Substitutions in a nanobody directed at mannose-6-phosphate isomerase

The target is a cupin-superfamily mannose-6-phosphate isomerase from Saccharopolyspora. The site combines a glycine-rich loop, neighboring helices and the C-terminal tail.

Target sequence: MTARAVVVHAGDAEIIQAGTTQTLLADSSATGGVTGANLISIPAGGDGAHPHVHEKSAEVFYVLDGAMEILLDDRIETVGKGGFVVVPPGVPHAFAATADSAVEIFIYIAPGVDRFDFFRLLQRITRGEEPESALEDVQDRYDVHFTTSPVWDAAGRR

Starting nanobody (VHH) sequence: QVQLQESGGGLVQAGDSLRLSCTTSGSTFSKLDMGWFRQAPGEEREFGASITSGGKTEYADSVKGRFTISRDNAKNTVYLQMNSLKAEDTAVYYCAAKKASRLPYGGRYKYWGQGTQVTVSS

Predicted structure:
């Protein structure tokens, strides 16, 4: 069976609430393994992902509105609307909205990893339906390997 | 919600010791990860030491072996014992806290004290 084109019309995508709002566009299996994509909205002063590494995929961030603070290895950049970031596999990263502005980001990975069930797990954890310890055993499955960053920690609220 | 109060800063001589304290209010201290950060004039704030709610500690290379972070959950207090102080340790020291969590969203230190000055003269 040949992979089919994927179309997701505005308002039809699954929405995940886990402190942020994620709009699930295409998981890897829907694209024949070549990509995955979602949107994330982060309120002003809010955090996105903690420091982590992907071993298999590059992750692309395109800022649709507002501004993003992003940890890239050991440095932090502020990236505004229309800004573009590629994080290669193996590079630690984390991101957040700026203190004064919400941010909306299109996120794309290549090659794909099926990751929508990871986001669904995060929502269940946020609702208290699963313990946070559930994240300990899934890092290899979803290719999300949490780490620490003193640079990111020090750059919290000024 | 969480409020932090540092104390114990001051002027000391190189080679001296100093103990900083930070008390918390407004949340359950045992559920917080705690840290000490410092900022010298004209420089970016930098990580010094941290202690998780479970007691695991971490240190910046520049202070490892000289500084010890500890916590006393009964007193809602985190301490920074600073030994063998050097002139380059001169900075404002900030206590910081975050709710202990492994969720990938919401992990930065959100609660910060006002800072306490430590000055090390040679």
């Amino acid at each position: 069976m040949t992979a089919r084109a994927v179309v997701v019309h505005a308002g039809d995508a699954e929405i995940i609430q886990a402190g942020t709002t994620q709009t699930l566009l295409a998981d890897s299996s829907a694209t024949g393994g070549v990509t995955g994509a979602n949107l994330i909205s982060i309120p002003a002063g809010g955090d996105g992902a903690h420091p982590h590494v992907h071993e298999k995929s590059a992750e692309v961030f395109y800022v649709l509105d507002g501004a993003m603070e992003i940890l890239l290895d050991d440095r932090i950049e502020t990236v505004g609307k229309g800004g573009f970031v590629v994080v290669p596999p193996g590079v630690p990263h984390a991101f957040a909205a700026t203190a004064d502005s919400a941010v909306e980001i299109f996120i794309y990975i290549a090659p794909g990893v099926d990751r929508f069930d990871f986001f669904r797990l995060l929502q269940r954890i946020t609702r208290g339906e699963e313990p946070e310890s559930a994240l300990e055993d899934v890092q290899d499955r979803y290719d999300v390997h949490f780490t620490t960053s003193p640079v990111w920690d020090a750059a919290g609220r000024r | 919600q969480v409020q932090l109060q540092e104390s114990g800063g001051g002027l000391v001589q190189a080679g001296d010791s100093l103990r900083l304290s930070c008390t918390t209010s407004g949340s359950t201290f045992s559920k917080l990860d705690m840290g000490w950060f410092r900022q010298a004039p004209g420089e970016e704030r930098e990580f010094g030491a941290s202690i998780t709610s479970g007691g695991k500690t971490e240190y910046a290379d520049s202070v490892k072996g000289r500084f010890t972070i500890s916590r006393d959950n009964a007193k809602n207090t985190v301490y920074l014992q600073m030994n063998s102080l050097k002139a380059e340790d001169t900075a404002v020291y900030y206590c910081a806290a975050k709710k202990a969590s492994r969720l990938p969203y919401g992990g930065r230190y959100k609660y910060w004290g006002q800072g306490t000055q430590v000055t090390v003269s040679s």

All structures here are computed, so every effect on binding is a prediction rather than a measurement. Residues are numbered sequentially along each chain, not by an antibody scheme. Substitutions are always in the binder, in CDR3 unless noted, and each design is compared with the incumbent, the best design up to that point.

1. In p.Glu58Trp/Ser101Ile/Arg108Lys, the original Glu58 (CDR2) grazes target Thr148, and Ser101 hydrogen-bonds to target Glu132. Arg108 forms salt bridges with target Asp47 and Glu69 and rests against target Trp152. The change is predicted to hurt binding severely. No reliable pose emerges, and the loss cannot be assigned to any one substitution.

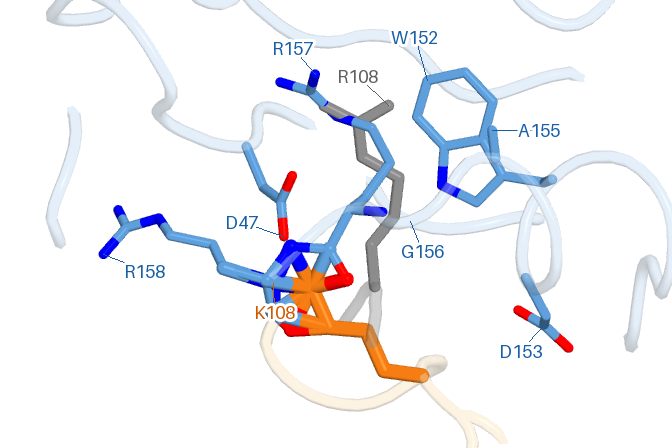
The p.Arg108Lys substitution near target Asp47, Trp152 and Arg157, with the old side chain gray, the new one orange and target residues blue. Only one of the repeated predictions is pictured each time, with dashes for its possible hydrogen bonds; the description keeps to bonds found in a majority of the models.

2. In p.Arg102Leu/Gly106Glu/Arg108Tyr, the outgoing Arg102 pairs with target Glu136, and Arg108 with target Asp47 and Glu69. Gly106 skims target Asp47, Gly48 and His50. With these substitutions in the binder, predicted affinity rises sharply, and this design becomes the incumbent. Leu102 keeps a backbone hydrogen bond to target Glu132 and lies against target Leu135 and Glu136. Glu106 makes no lasting contact, while Tyr108 meets target Asp47 and Arg157. Nonpolar packing by Leu102 may contribute, but its effect is not isolated.

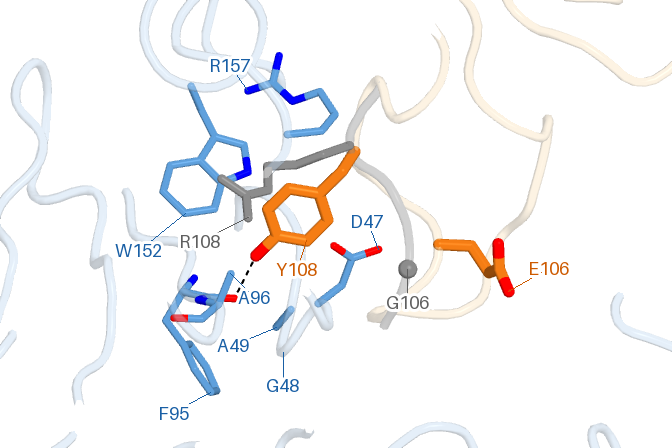
The p.Gly106Glu/Arg108Tyr substitutions near target Asp47, Trp152 and Arg157.

3. The reversion p.Tyr108Arg replaces the ring lying against target Asp47 and Arg157. Introducing it is expected to raise binding, and it is carried forward. Arg108 regains its salt bridges to target Asp47 and Glu69, contacts target Trp152 and Gly156, and hydrogen-bonds to the backbone of target Ala155. Pairing with the acids probably outweighs repulsion from nearby target Arg157. The gain in design 2 thus appears to come from p.Arg102Leu, p.Gly106Glu or both.

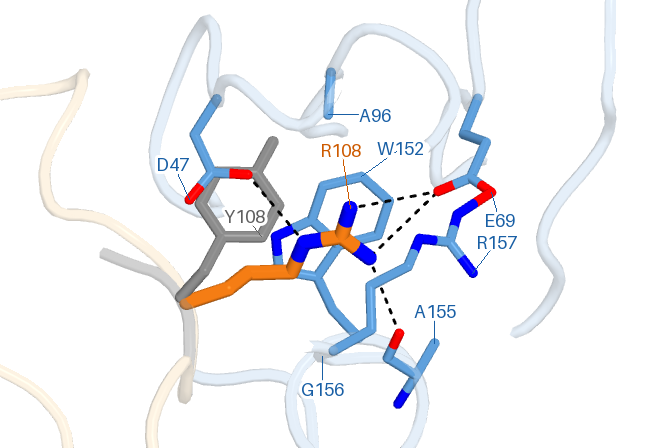
The p.Tyr108Arg substitution among target Asp47, Glu69, Trp152 and Arg157.

4. The p.Gly107Ser substitution adds a side chain where glycine offers only a backbone hydrogen bond to target Asp47. The change helps predicted binding and joins the incumbent. Ser107 keeps that bond, adds hydrogen bonds to target Asp47, Trp152 and the Ala49 backbone, and nestles against target His50. A small hydroxyl group plausibly satisfies these polar partners without crowding them.

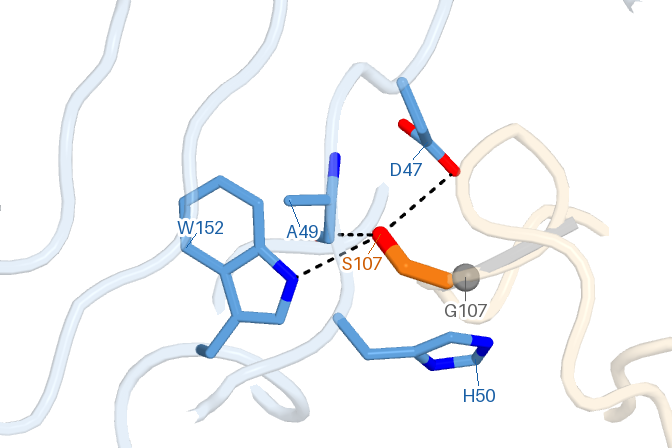
The p.Gly107Ser substitution with target Asp47, Ala49, His50 and Trp152.

5. In p.Pro104Val, the original proline contacts target Leu122 and shares a backbone hydrogen bond with target Ala49. When valine takes its place, modeled affinity falls steeply. Val104 preserves both interactions, but binder Leu102 and Leu103 lose their hold on target Glu132. The proline ring, which restricts backbone rotation, may therefore position its neighbors.

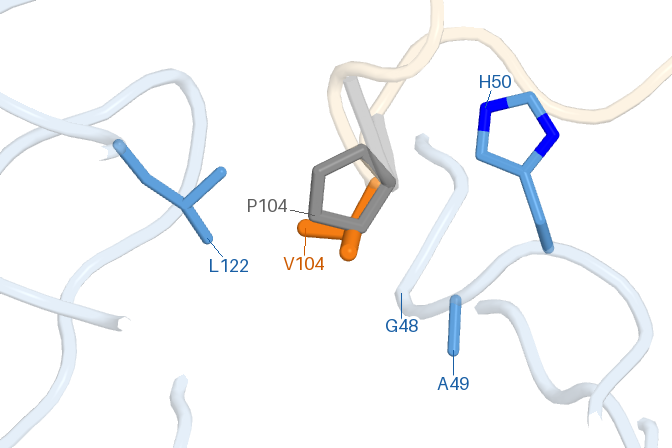
The p.Pro104Val substitution with target Gly48, Ala49, His50 and Leu122.

6. The p.Ser101Tyr substitution replaces a serine that hydrogen-bonds to target Glu132 and, through its backbone, to target His50. Introducing it is predicted to lower binding greatly. The complex cannot be modeled with confidence. Tyrosine also carries a hydroxyl, but its ring may be too bulky to place that group where serine does.

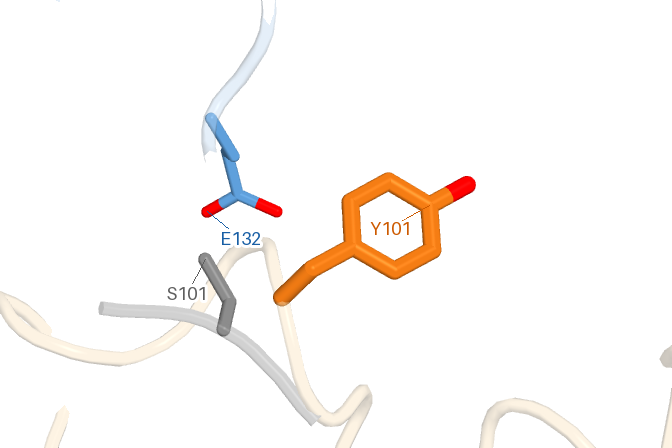
The p.Ser101Tyr substitution beside target Glu132, overlaid on the incumbent's pose.

7. In p.Ser107His, the outgoing serine hydrogen-bonds to target Asp47, Ala49 and Trp152. The change hurts computed binding. His107 still bonds to target Asp47 and Trp152, but the backbone bonds from binder Ser101 and Leu103 to target His50 disappear, as does that from binder Pro104 to target Ala49. The larger ring likely shifts CDR3 along the target loop.

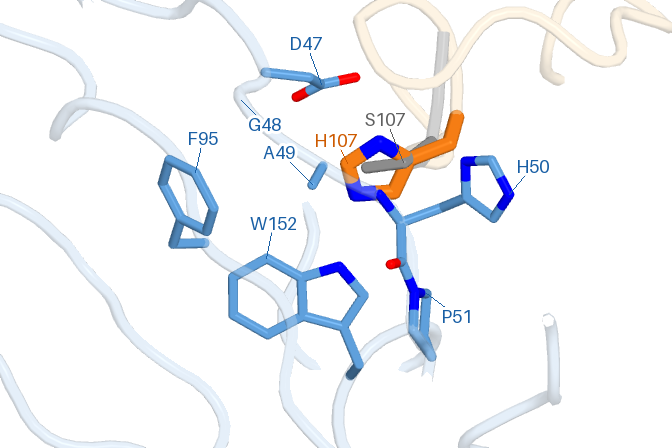
The p.Ser107His substitution with target Asp47, Ala49, His50 and Trp152.

8. The p.Pro104Ile/Tyr105Pro/Lys110Pro design alters Pro104, which touches target Ala49 and Leu122, and Tyr105, which lies against target Ala18, Gly19 and Thr126. It also replaces Lys110, a salt-bridge partner of target Asp47. With these substitutions in place, predicted affinity drops sharply. No dependable pose is obtained, though removing one proline and adding others could well reshape the loop.

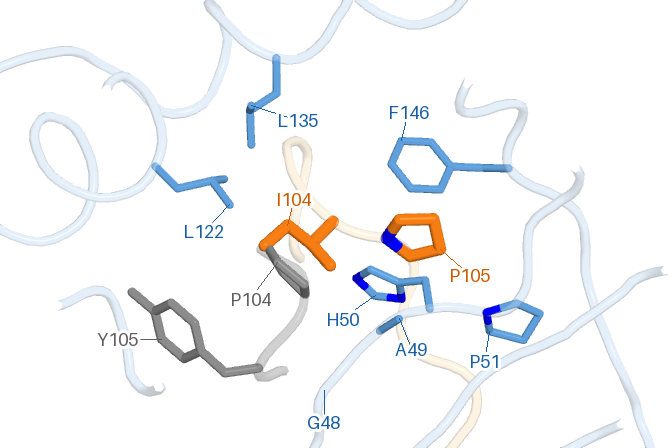
The p.Pro104Ile/Tyr105Pro substitutions near target Ala49, His50 and Leu122, overlaid on the incumbent's pose.

9. In p.Leu103Arg/Tyr105Arg/Arg108His, the original Leu103 contacts target Ile125 and Glu132, Tyr105 contacts target Ala18, Gly19 and Thr126, and Arg108 bridges target Asp47 and Glu69. Introducing the set is expected to lower binding greatly. The binder's placement is uncertain. Charge at partly nonpolar contacts and the loss of salt bridges are both possible causes.

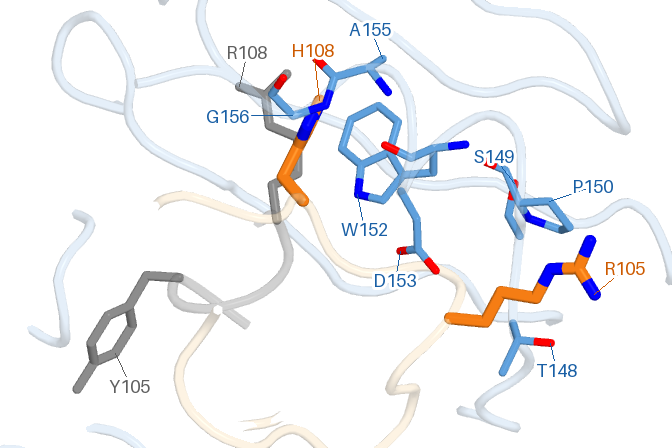
The p.Tyr105Arg/Arg108His substitutions with target Pro150, Trp152 and Asp153, overlaid on the incumbent's pose.

10. The p.Pro104Gly substitution removes the ring that rests on target Leu122, next to the backbone bond with target Ala49. The change is predicted to hurt binding severely. No trustworthy pose results. Glycine is highly flexible, so the outcome fits the idea that proline holds CDR3 in shape.

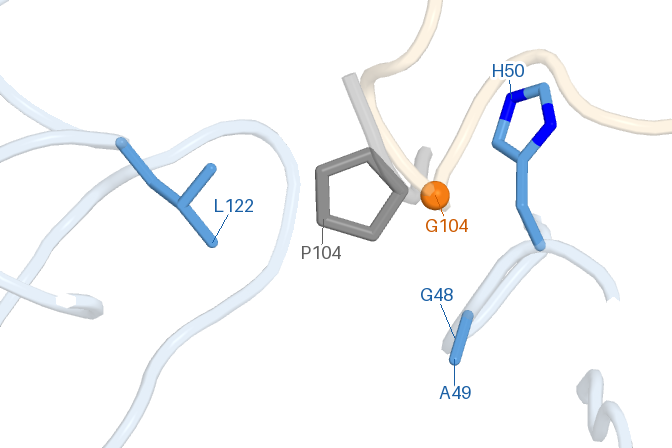
The p.Pro104Gly substitution with target Gly48, Ala49, His50 and Leu122.

11. In p.Leu102Val/Ser107Leu/Arg108Lys, the outgoing Leu102 lies against target Leu135 and Glu136, while Ser107 and Arg108 both engage target Asp47 and Trp152. When the binder carries these substitutions, computed affinity falls steeply. The new contacts cannot be established. Leucine lacks serine's hydroxyl, and lysine lacks arginine's broad hydrogen-bonding group, but as in design 1 the individual effects are inseparable.

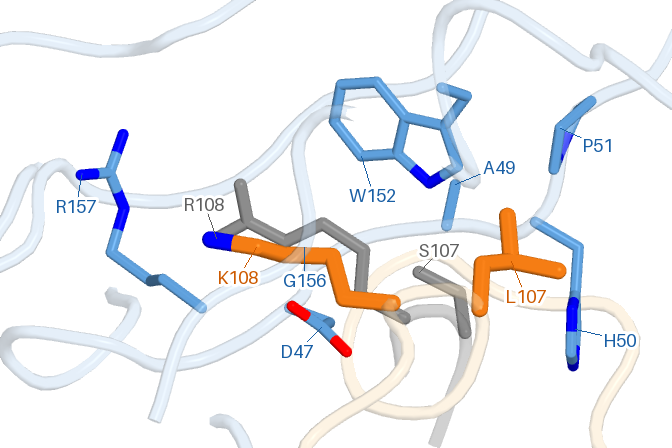
The p.Ser107Leu/Arg108Lys substitutions near target Asp47, His50 and Trp152, overlaid on the incumbent's pose.

12. The p.Tyr105Phe substitution deletes the hydroxyl from a residue that touches target Ala18 and Gly19 and hydrogen-bonds to target Thr126. Introducing it is predicted to leave binding essentially intact, and the incumbent keeps tyrosine. Phe105 contacts the same residues without the hydrogen bond, suggesting that the ring matters more than the hydroxyl.

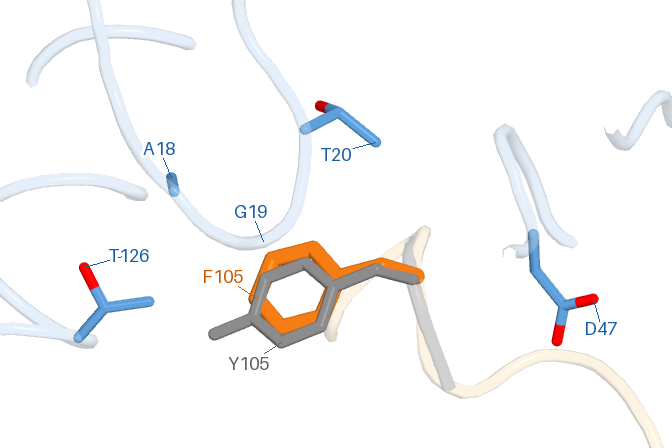
The p.Tyr105Phe substitution with target Ala18, Gly19 and Thr126.

13. In p.Leu102Phe, the original leucine contacts target Leu135 and Glu136, and its backbone bonds to target Glu132. The change hurts modeled binding. Phe102 additionally reaches target Phe146 but loses the backbone bond, and binder framework residue Trp112 loses its bond to target Arg158. Accommodating the ring seems to cost more than the added packing returns.

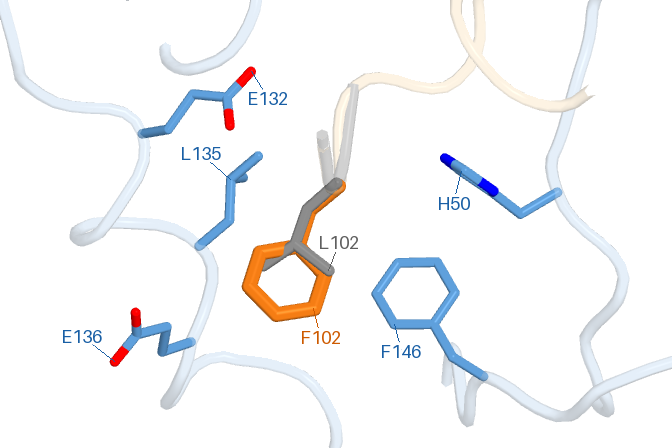
The p.Leu102Phe substitution with target Glu132, Leu135, Glu136 and Phe146.

14. The p.Leu103Ile substitution reshapes a residue that rests on target Ile125 and Glu132 and bonds through its backbone to target His50. With isoleucine in the binder, predicted affinity falls. Ile103 keeps target His50 and Glu132 as partners but loses target Ile125, and the bond between binder Pro104 and target Ala49 lapses. Branching closer to the backbone probably suits this surface less well.

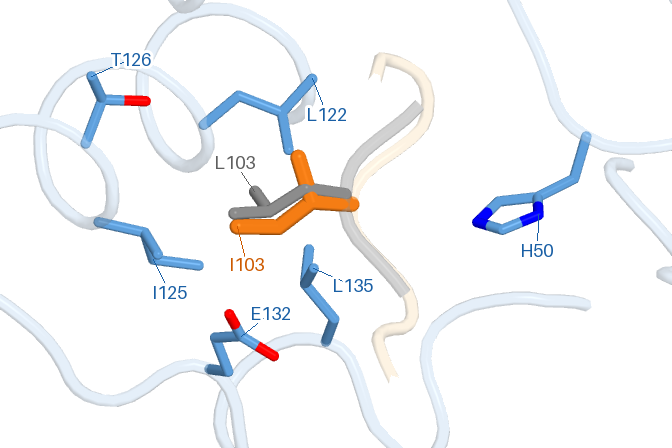
The p.Leu103Ile substitution with target His50, Ile125 and Glu132.

15. In p.Pro104Leu, a larger side chain replaces the proline that engages target Ala49 and Leu122. Introducing it is expected to lower binding greatly. Leu104 spreads across target Ala49, Phe118, Leu122 and Phe146 but lacks the backbone hydrogen bond. As with valine, added nonpolar contact apparently cannot replace proline's constraint on the loop.

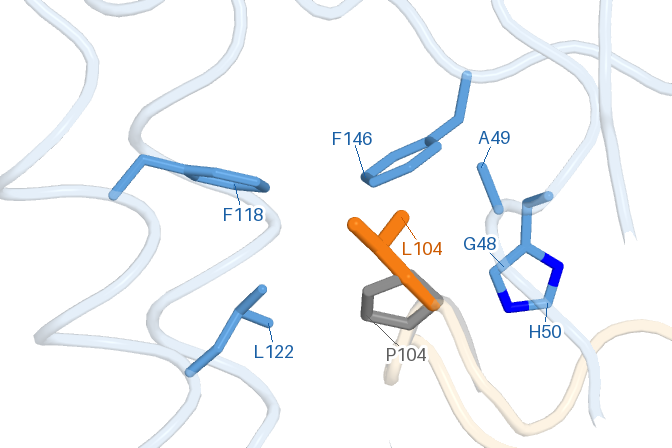
The p.Pro104Leu substitution with target Ala49, Phe118, Leu122 and Phe146.

16. In p.Ala100Ser/Arg108Asp/Lys110Arg, the original Ala100 only brushes target Glu132. Arg108 and Lys110 both pair with target Asp47, and Arg108 also with target Glu69. The change is predicted to hurt binding severely. No reliable complex emerges. Placing aspartate beside the target's acids is a plausible cause, although it is not tested alone.

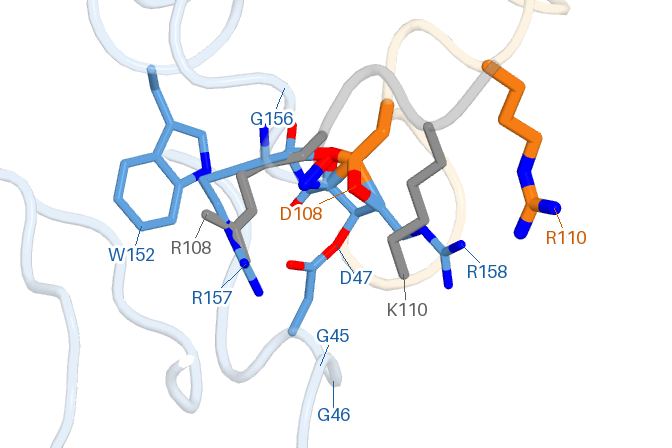
The p.Arg108Asp/Lys110Arg substitutions near target Asp47, Trp152 and Arg157.

The best design overall is design 4, which carries p.Arg102Leu/Gly106Glu/Gly107Ser relative to the starting nanobody. Its predicted binding is far better than that of the start, and its interface is modeled with confidence.

Final sequence: QVQLQESGGGLVQAGDSLRLSCTTSGSTFSKLDMGWFRQAPGEEREFGASITSGGKTEYADSVKGRFTISRDNAKNTVYLQMNSLKAEDTAVYYCAAKKASLLPYESRYKYWGQGTQVTVSS

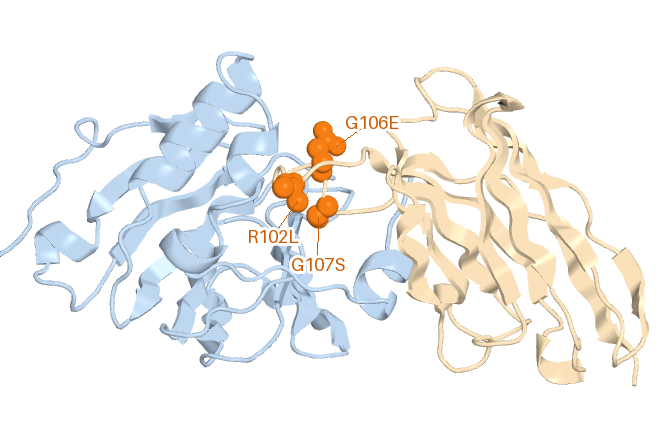
The whole final complex, with the target pale blue, the binder pale orange and side chains that differ from the start as orange spheres.

The predictions favor a CDR3 that follows target Asp47 to His50 closely while reaching the adjacent helices. In the binder, this means small polar serines at 101 and 107, leucines at 102 and 103 against target Leu135 and Ile125, proline at 104, and either tyrosine or phenylalanine at 105. Binder Arg108 complements target Asp47 and Glu69, with Lys110 also pairing with the former. Glu106 has no steady contact, and its contribution remains unresolved. Binder framework residues Phe37, Arg45, Phe47 and Trp112 engage the target's C-terminal region but are never varied.

The predictions disfavor replacing binder Pro104, adding bulky rings at 101, 102 or 107, moving the branch at 103, and giving up arginine at 108. Extra packing is generally a poor trade when it costs the backbone hydrogen bonds that align CDR3 with this site.